Scientist: The target is the NlpE-like protein from Arenicella xantha, possibly a single domain of it: MLFAGCTHHDAEVSVPSHWRYDTEEFSFGLQIIDEENCIAYAIHHERDGVGSDCKYQVKGNNYLVMGIKSDDSLHEPEYYKYIPEKQIFRYILEEGSETTMFELKEIEN

The starting nanobody, numbered sequentially, is: QVQLVESGGALVQPGGSLRLSCAASGFPVEFITARWYRQAPGKEREWVAGMGRGGARISYEDSVKGRFTISRDDARNTVYLQMNSLKPEDTAVYYCNVYLYVDYWGQGTQVTVSS

Here is the predicted structure of the unmutated complex.
């Protein structure tokens, strides 16, 4: 059951959902699987892709995404900020930074 | 797959300079996290310098601050470690590491600082 207030500043990301940034040469993707699990990946269009299962945590519109290593430990967090009014994720280069490296847009599976 | 080829290690006198290179293939270096590590004989591998995606969050281990500089050249898809004012305690095998959802490691390049 979704709360009525989620559509303003804290509108929830659909679960599951699939988000991607595309260029001519490569793509970055984030798949939100359930309430805590995700898949993050990069594809070079003329070469191989790479990806990892991940865990994520949400505080407001801030999404911390941590890749899962082969020994089940977590990588350092990557920071995404969800922008409800644009329906995008901004990849933030470092915590507290306003510098955006790329933006993911939702795509259909 | 990201592949890494390190070069630039050499024998150098104290006070000298070297530039290490880490040529990456498989993905643009501007979109990966790059790090340098080193391992001296009989010691554990230790972190030396790091640079996040887009060149953000550049940082250094205390003993190399002011002497070492991490940088990159996007056109050559290469990460560098400029090492100045080298000391005998900088002697080690230096490793390039990149992270793009998994860790990739180079084979290492030997730096020896001795008179």
């Amino acid at each position: 059951m979704l709360f009525a207030g989620c559509t303003h500043h804290d509108a929830e990301v659909s679960v599951p959902s699939h988000w991607r940034y595309d260029t001519e040469e490569f793509s970055f993707g984030l798949q939100i699987i359930d309430e805590e699990n995700c898949i993050a990946y990069a594809i070079h269009h003329e070469r191989d892709g790479v990806g990892s299962d991940c865990k994520y945590q949400v505080k407001g519109n801030n999404y911390l995404v941590m890749g899962i290593k082969s020994d089940d430990s977590l990588h350092e967090p990557e920071y995404y900020k969800y922008i409800p009014e644009k329906q995008i994720f901004r990849y933030i280069l470092e915590e507290g930074s306003e510098t955006t490296m790329f933006e993911l847009k939702e795509i259909e599976n | 797959q990201v592949q890494l080829v390190e070069s630039g290690g050499a024998l150098v006198q104290p006070g000298g300079s070297l530039r290490l290179s880490c040529a990456a293939s498989g993905f643009p270096v501007e979109f990966i996290t790059a790090r340098w590590y080193r391992q001296a004989p009989g010691k554990e591998r230790e972190w030396v310098a790091g640079m996040g995606r887009g060149g953000a969050r550049i940082s250094y281990e205390d003993s190399v601050k002011g002497r070492f500089t991490i940088s990159r050249d996007d056109a050559r898809n290469t990460v560098y470690l400029q090492m100045n004012s080298l000391k005998p305690e900088d002697t080690a095998v230096y490793y390039c590491n990149v992270y793009l959802y998994v860790d990739y490691w180079g084979q290492g390049t030997q730096v020896t600082v001795s008179s």

All structures and binding effects here are computed, not measured.

In the first trial, is binding lost with F31L and L100F?

Colleague: Yes, predicted binding falls sharply. Originally, binder F31 lies against target F26, F28, M101 and F102, and binder L100 against target A42 and V50. The variant cannot be placed reliably, and neither mutation can be blamed individually.

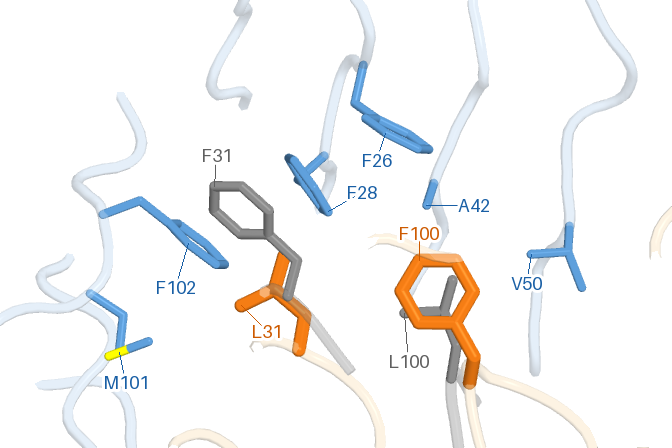
F31L and L100F near target F26, F28, A42 and V50, with old side chains gray, new ones orange and target residues blue. In every panel, a dashed line is a polar contact in that particular model; a bond that most other predictions lack is treated as absent in the text.

Scientist: Is R53L with Y101N a downgrade from the starting design?

Colleague: Yes, a large predicted downgrade, with no dependable pose. In CDR2, R53 forms a salt bridge with target E78, which leucine cannot do. In CDR3, Y101 covers target F28, A40, Y41, A42 and G51, probably too broad a surface for asparagine.

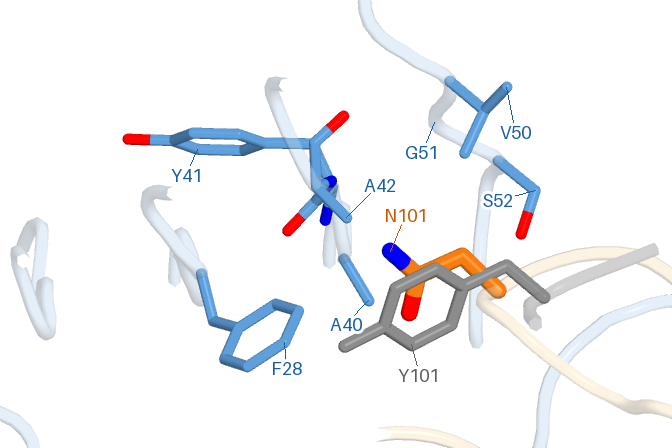
Y101N near target F28, A40, Y41 and A42.

Scientist: Is binding lower or higher after F31W and Y99L?

Colleague: Neither; predicted binding is essentially unchanged. Tryptophan keeps F31's partners and adds target Y21, while leucine still touches target H75. Binder R53 loses its hydrogen bond to target Y91. The starting design remains the current lead.

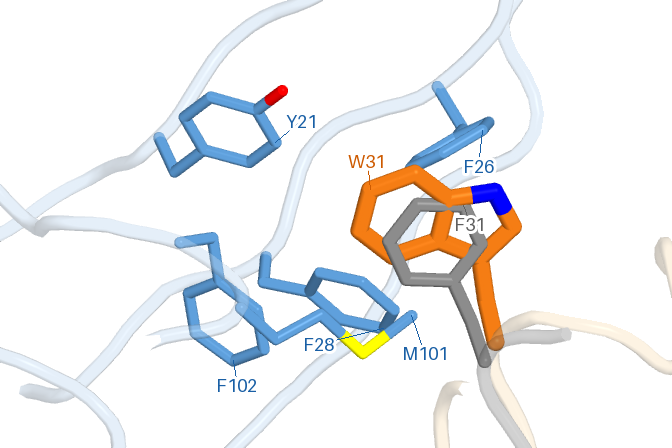
F31W near target Y21, F26, F28 and F102.

Scientist: Does F31V with L100I gain or lose affinity?

Colleague: Predicted affinity is conserved, so the current lead stays. Valine retains only target F28 and M101, and isoleucine trades target V50 for F28. New hydrogen bonds, including binder Y101 to target E78, may compensate. Evidently position 31 need not always be aromatic.

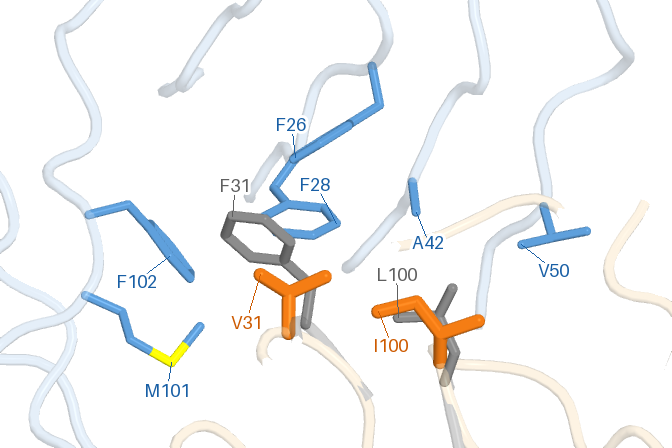
F31V and L100I near target F28, A42, V50 and M101.

Scientist: Suppose we introduce G26E and R53W. What happens?

Colleague: Predicted binding decreases greatly, and no convincing pose emerges. Binder G26 only grazes target H44 and R47, whereas R53 pairs with target E78 and lies against Y91, M101 and F102. Losing that charge pair is a plausible cause, though not an isolated one.

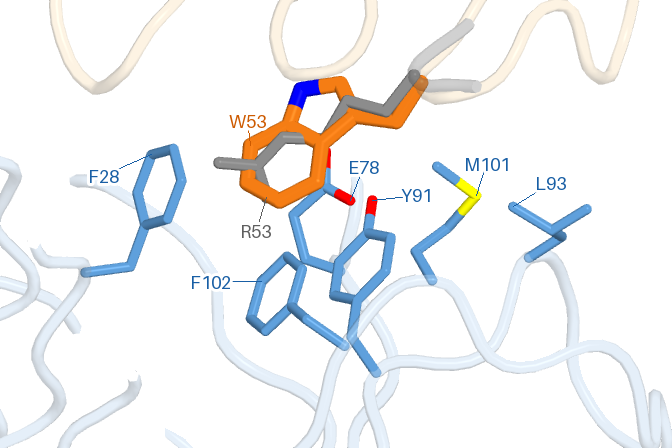
R53W near target E78, Y91, M101 and F102.

Scientist: Is binding lost with G26W and Y99F?

Colleague: No, the prediction is a gain, and both mutations enter the current lead. The new side chains hardly explain it: W26 just brushes target H44, and F99 gives up target H75. Elsewhere, binder F27 gains target I43, and binder Y101 takes over target V50 from L100, suggesting the loops settle differently.

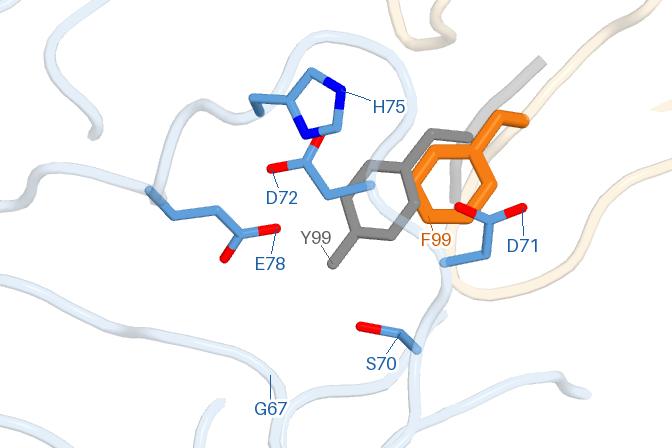
Y99F near target S70, D71, D72 and H75.

Scientist: Should W26G with A34S count as a downgrade?

Colleague: Yes, a predicted downgrade. Position 26 only skims the target either way, and position 34 makes no lasting contact, but binder R57 loses its hydrogen bond to the backbone of target L93. The effect seems indirect, and could come from either mutation.

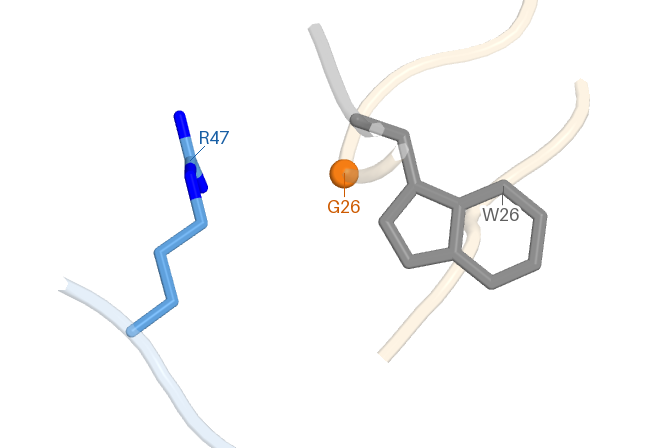
W26G near target R47.

Scientist: Is binding lower or higher after R57S and F99R?

Colleague: Much lower, as modelled. Serine gives up R57's salt bridge with target E76 and its hydrogen bond to the backbone of target L93. R99 gains a hydrogen bond to target H75, apparently too little to offset the loosening of CDR2.

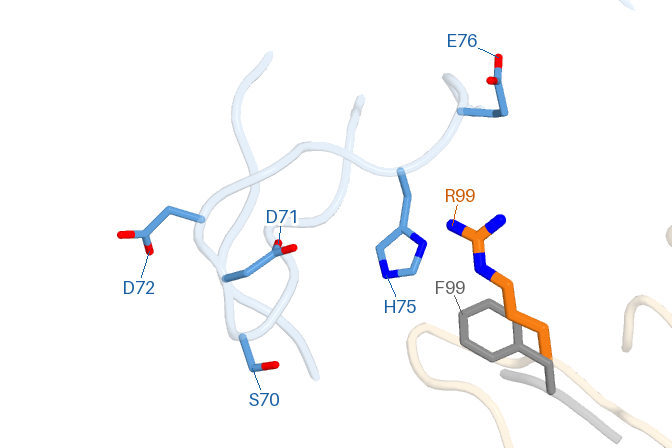
F99R near target D72, H75 and E76.

Scientist: Does G54I gain or lose affinity?

Colleague: It loses predicted affinity. Isoleucine presses against target L93 and M101, which glycine hardly reaches, but binder A56 loses target E94. This CDR2 turn may need glycine's small size or backbone freedom more than extra hydrophobic contact.

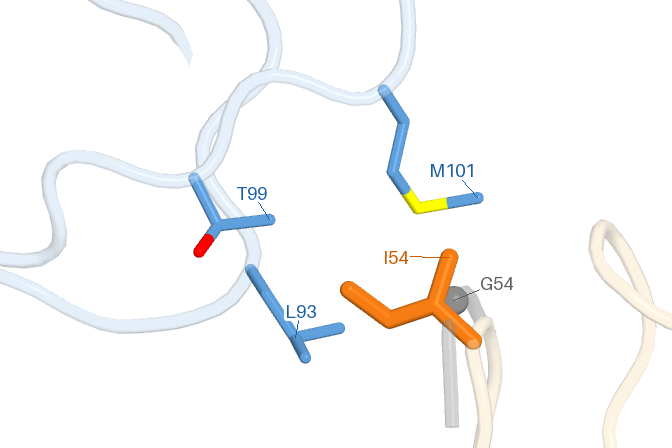
G54I near target L93, T99 and M101.

Scientist: What happens if we introduce P28W and Y101V?

Colleague: Computed binding decreases. W28 keeps proline's contact with target F26, adds H44 and hydrogen-bonds to E25. Valine, however, retains only target A40, Y41 and V50, losing tyrosine's hydrogen bond to E78. The pose shifts, pulling binder F27 off target F26, F28 and A42.

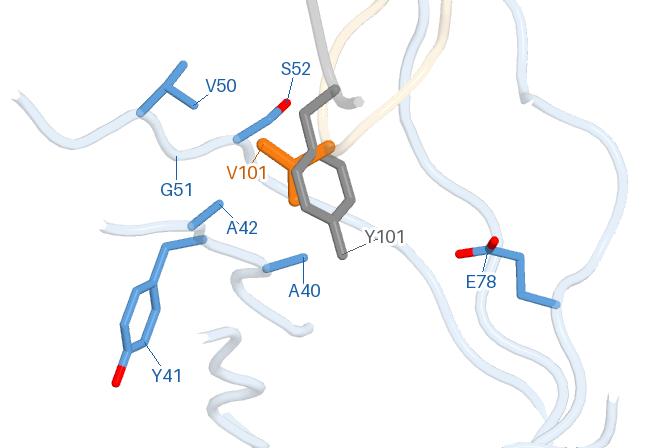
Y101V near target A40, Y41, V50 and E78.

Scientist: Is binding lost with R35L and Y101W?

Colleague: Yes, predicted binding declines steeply. Binder position 35 has no regular target contact before or after. Tryptophan keeps target A40, Y41, A42 and S52 but loses V50, G51 and E78. The larger ring may fit poorly, although R35L could also contribute.

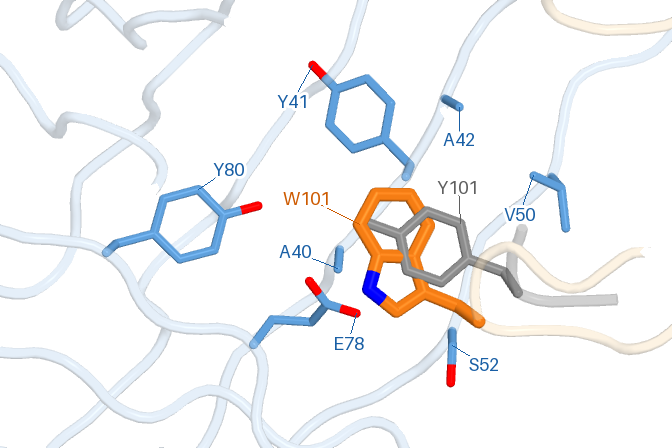
Y101W near target A40, Y41, A42 and E78.

Scientist: Is T33A with F99K a downgrade from the current lead?

Colleague: Yes, the model marks it down. Neither position holds the target steadily before or after, and binder L100 even regains target V50, so the contacts leave this unexplained.

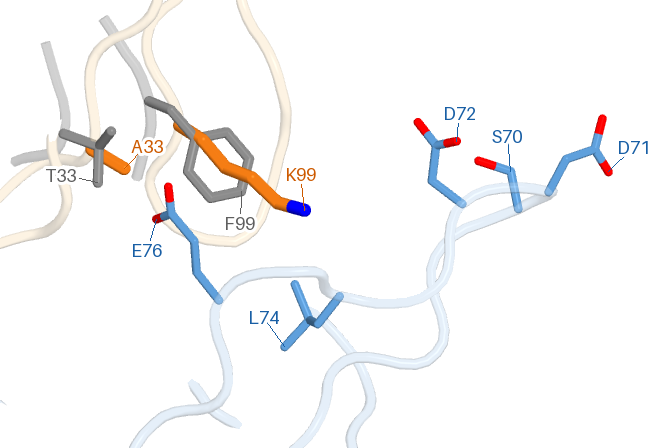
F99K and T33A, with target S70, D71, D72 and E76.

Scientist: Is binding lower or higher after I32L?

Colleague: Predicted binding is higher, and I32L joins the current lead. Neither side chain at this CDR1 position engages the target. Yet binder R35 and Y37 now hydrogen-bond to target S70 and D72, respectively, and binder F99 meets target I68. Moving the side chain's branch point may repack the nanobody so that it meets this target loop better.

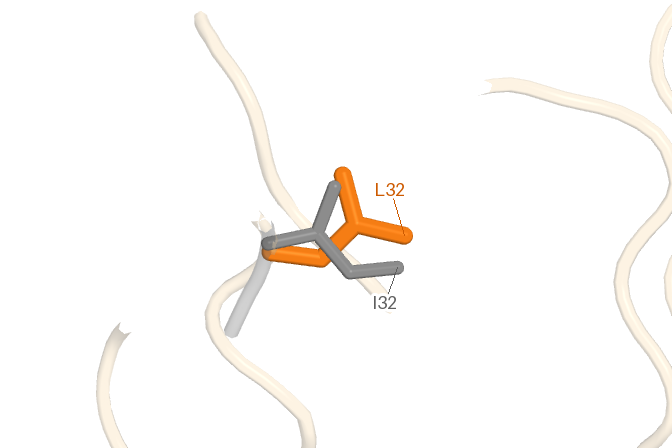
I32L, with no target residue close enough to be drawn.

Scientist: Does E30D with R53K gain or lose affinity?

Colleague: It is expected to lose affinity. The shorter aspartate scarcely reaches target M101, where glutamate rests. Lysine keeps the salt bridge to target E78 and hydrogen-bonds to Y91, but trades F102 for M101. The loop contacts gained with I32L disappear, so preserving both charges is not enough.

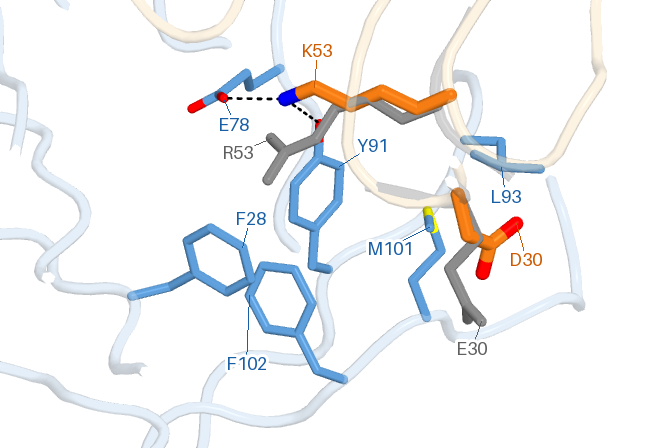
R53K and E30D near target E78, Y91, M101 and F102.

Scientist: Say we introduce P28G and A56G. What happens?

Colleague: Predicted binding drops a long way. Binder P28 rests on target F26, and binder A56 on target L93 and E94; the glycines keep none of this. The contacts gained with I32L also go. Added flexibility in CDR1 and CDR2 may compound the loss.

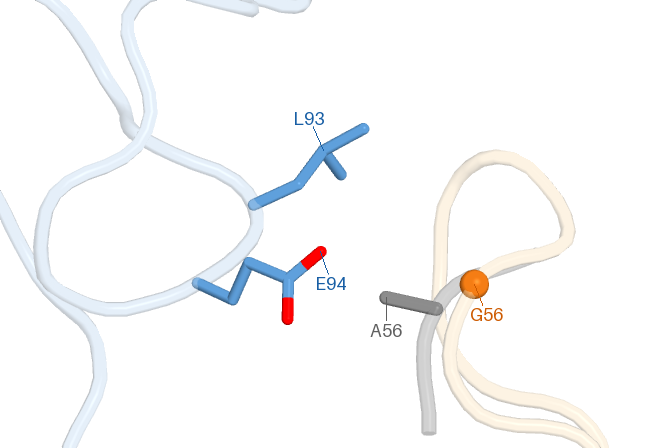
A56G near target L93 and E94.

Scientist: Is binding lost with F99M?

Colleague: Yes, heavily, by prediction. In the current lead, F99 lies against target I68, K69 and S70. Methionine finds no stable contact, and the hydrogen bonds from binder R35 and Y37 vanish. With L32 present, a rigid ring seems to support this patch better than a flexible chain.

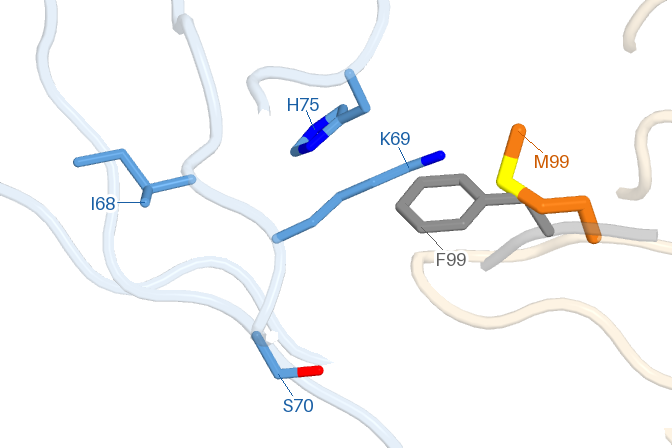
F99M near target I68, K69, S70 and H75.

Scientist: Would Y101R be a downgrade?

Colleague: Yes, a computed downgrade. Arginine forms a salt bridge with target E78 and keeps A40 and V50, but loses Y41, A42, G51 and I68. The hydrogen bonds to target S70 and D72 go too. Charge pairing apparently cannot replace the ring's broad coverage.

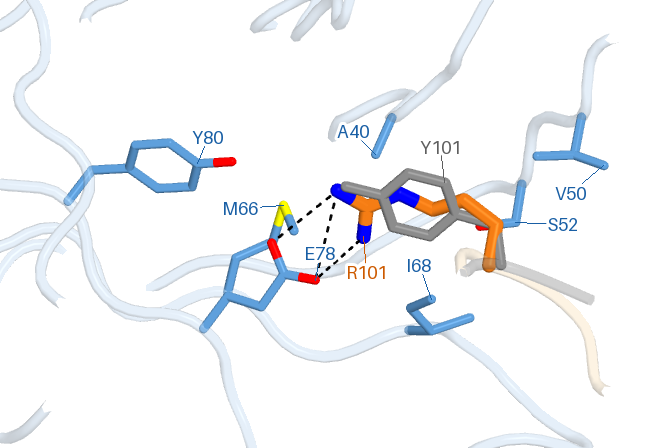
Y101R near target A40, V50, I68 and E78.

Scientist: Is binding lower or higher after E30W?

Colleague: Far lower, the model predicts. Tryptophan touches target M101 as glutamate does, but binder F31 loses that residue, and binder R35 and Y37 lose their hydrogen bonds. The bulky ring may crowd its neighbor.

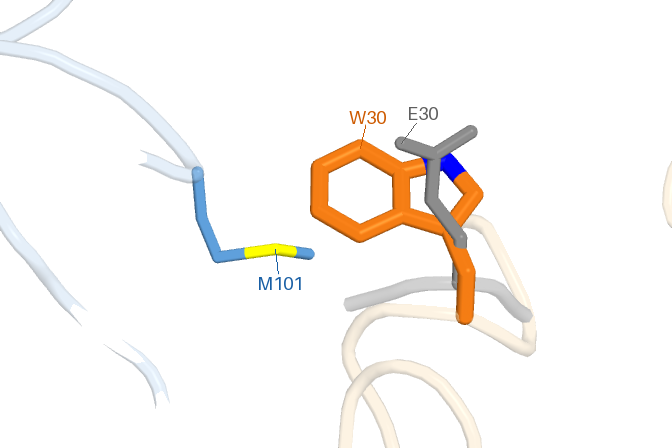
E30W near target M101.

Scientist: Does Y101F gain or lose affinity?

Colleague: Predicted affinity falls. The ring still covers target A40, Y41, A42, V50 and G51, but loses I68 and the hydrogen bond to E78. The bonds to target S70 and D72 also disappear. Since only a hydroxyl is removed, that group probably helps position CDR3.

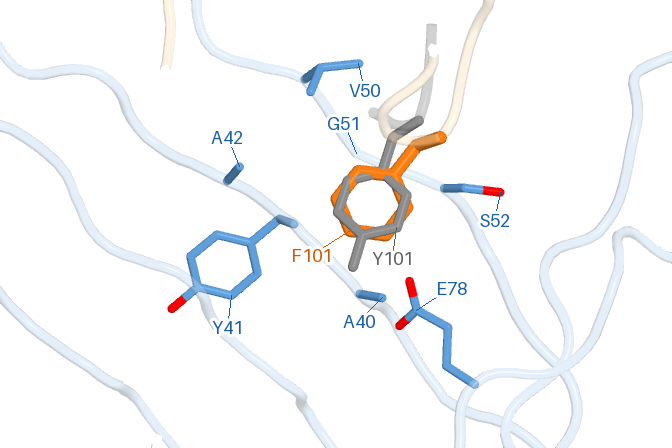
Y101F near target A40, A42, V50 and E78.

Scientist: Which design is best overall?

Colleague: The one carrying G26W, I32L and Y99F. It has a confidently modelled interface and is predicted to bind far better than the start: QVQLVESGGALVQPGGSLRLSCAASWFPVEFLTARWYRQAPGKEREWVAGMGRGGARISYEDSVKGRFTISRDDARNTVYLQMNSLKPEDTAVYYCNVFLYVDYWGQGTQVTVSS

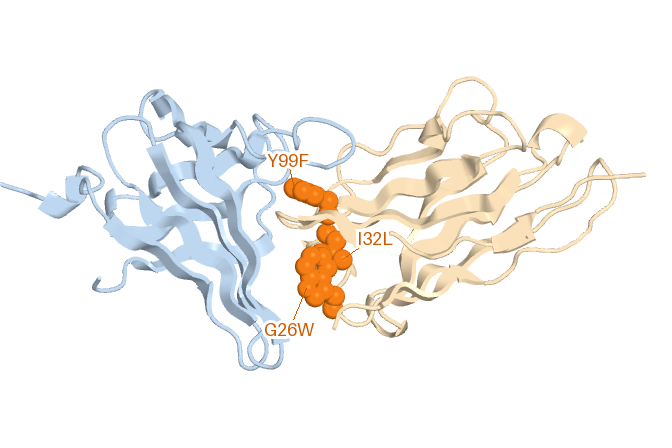
The final complex, with target pale blue, binder pale orange and side chains that differ from the start as orange spheres.

Scientist: What does this target want from a binder?

Colleague: The predictions favor hydrophobic side chains against its strands: binder F27 and F31 on target F26 and F28, and L100 on F28 and A42, with some latitude at 31 and 100. At binder position 101 they favor tyrosine, whose ring covers the strands while its hydroxyl reaches target E78. Binder R53 and R57 supply positive partners for target E78 and E76, though neither was changed alone.

Along the target loop from I68 to D72, they favor binder F99 and hydrogen bonds from R35 and Y37, apparently supported indirectly by L32. W26 is retained, though its own contribution is uncertain. They disfavor bulk at binder positions 30 and 54, paired glycines at 28 and 56, and flexible chains at 99. Above all, they disfavor gaining a local contact at the expense of those already holding the loops in place.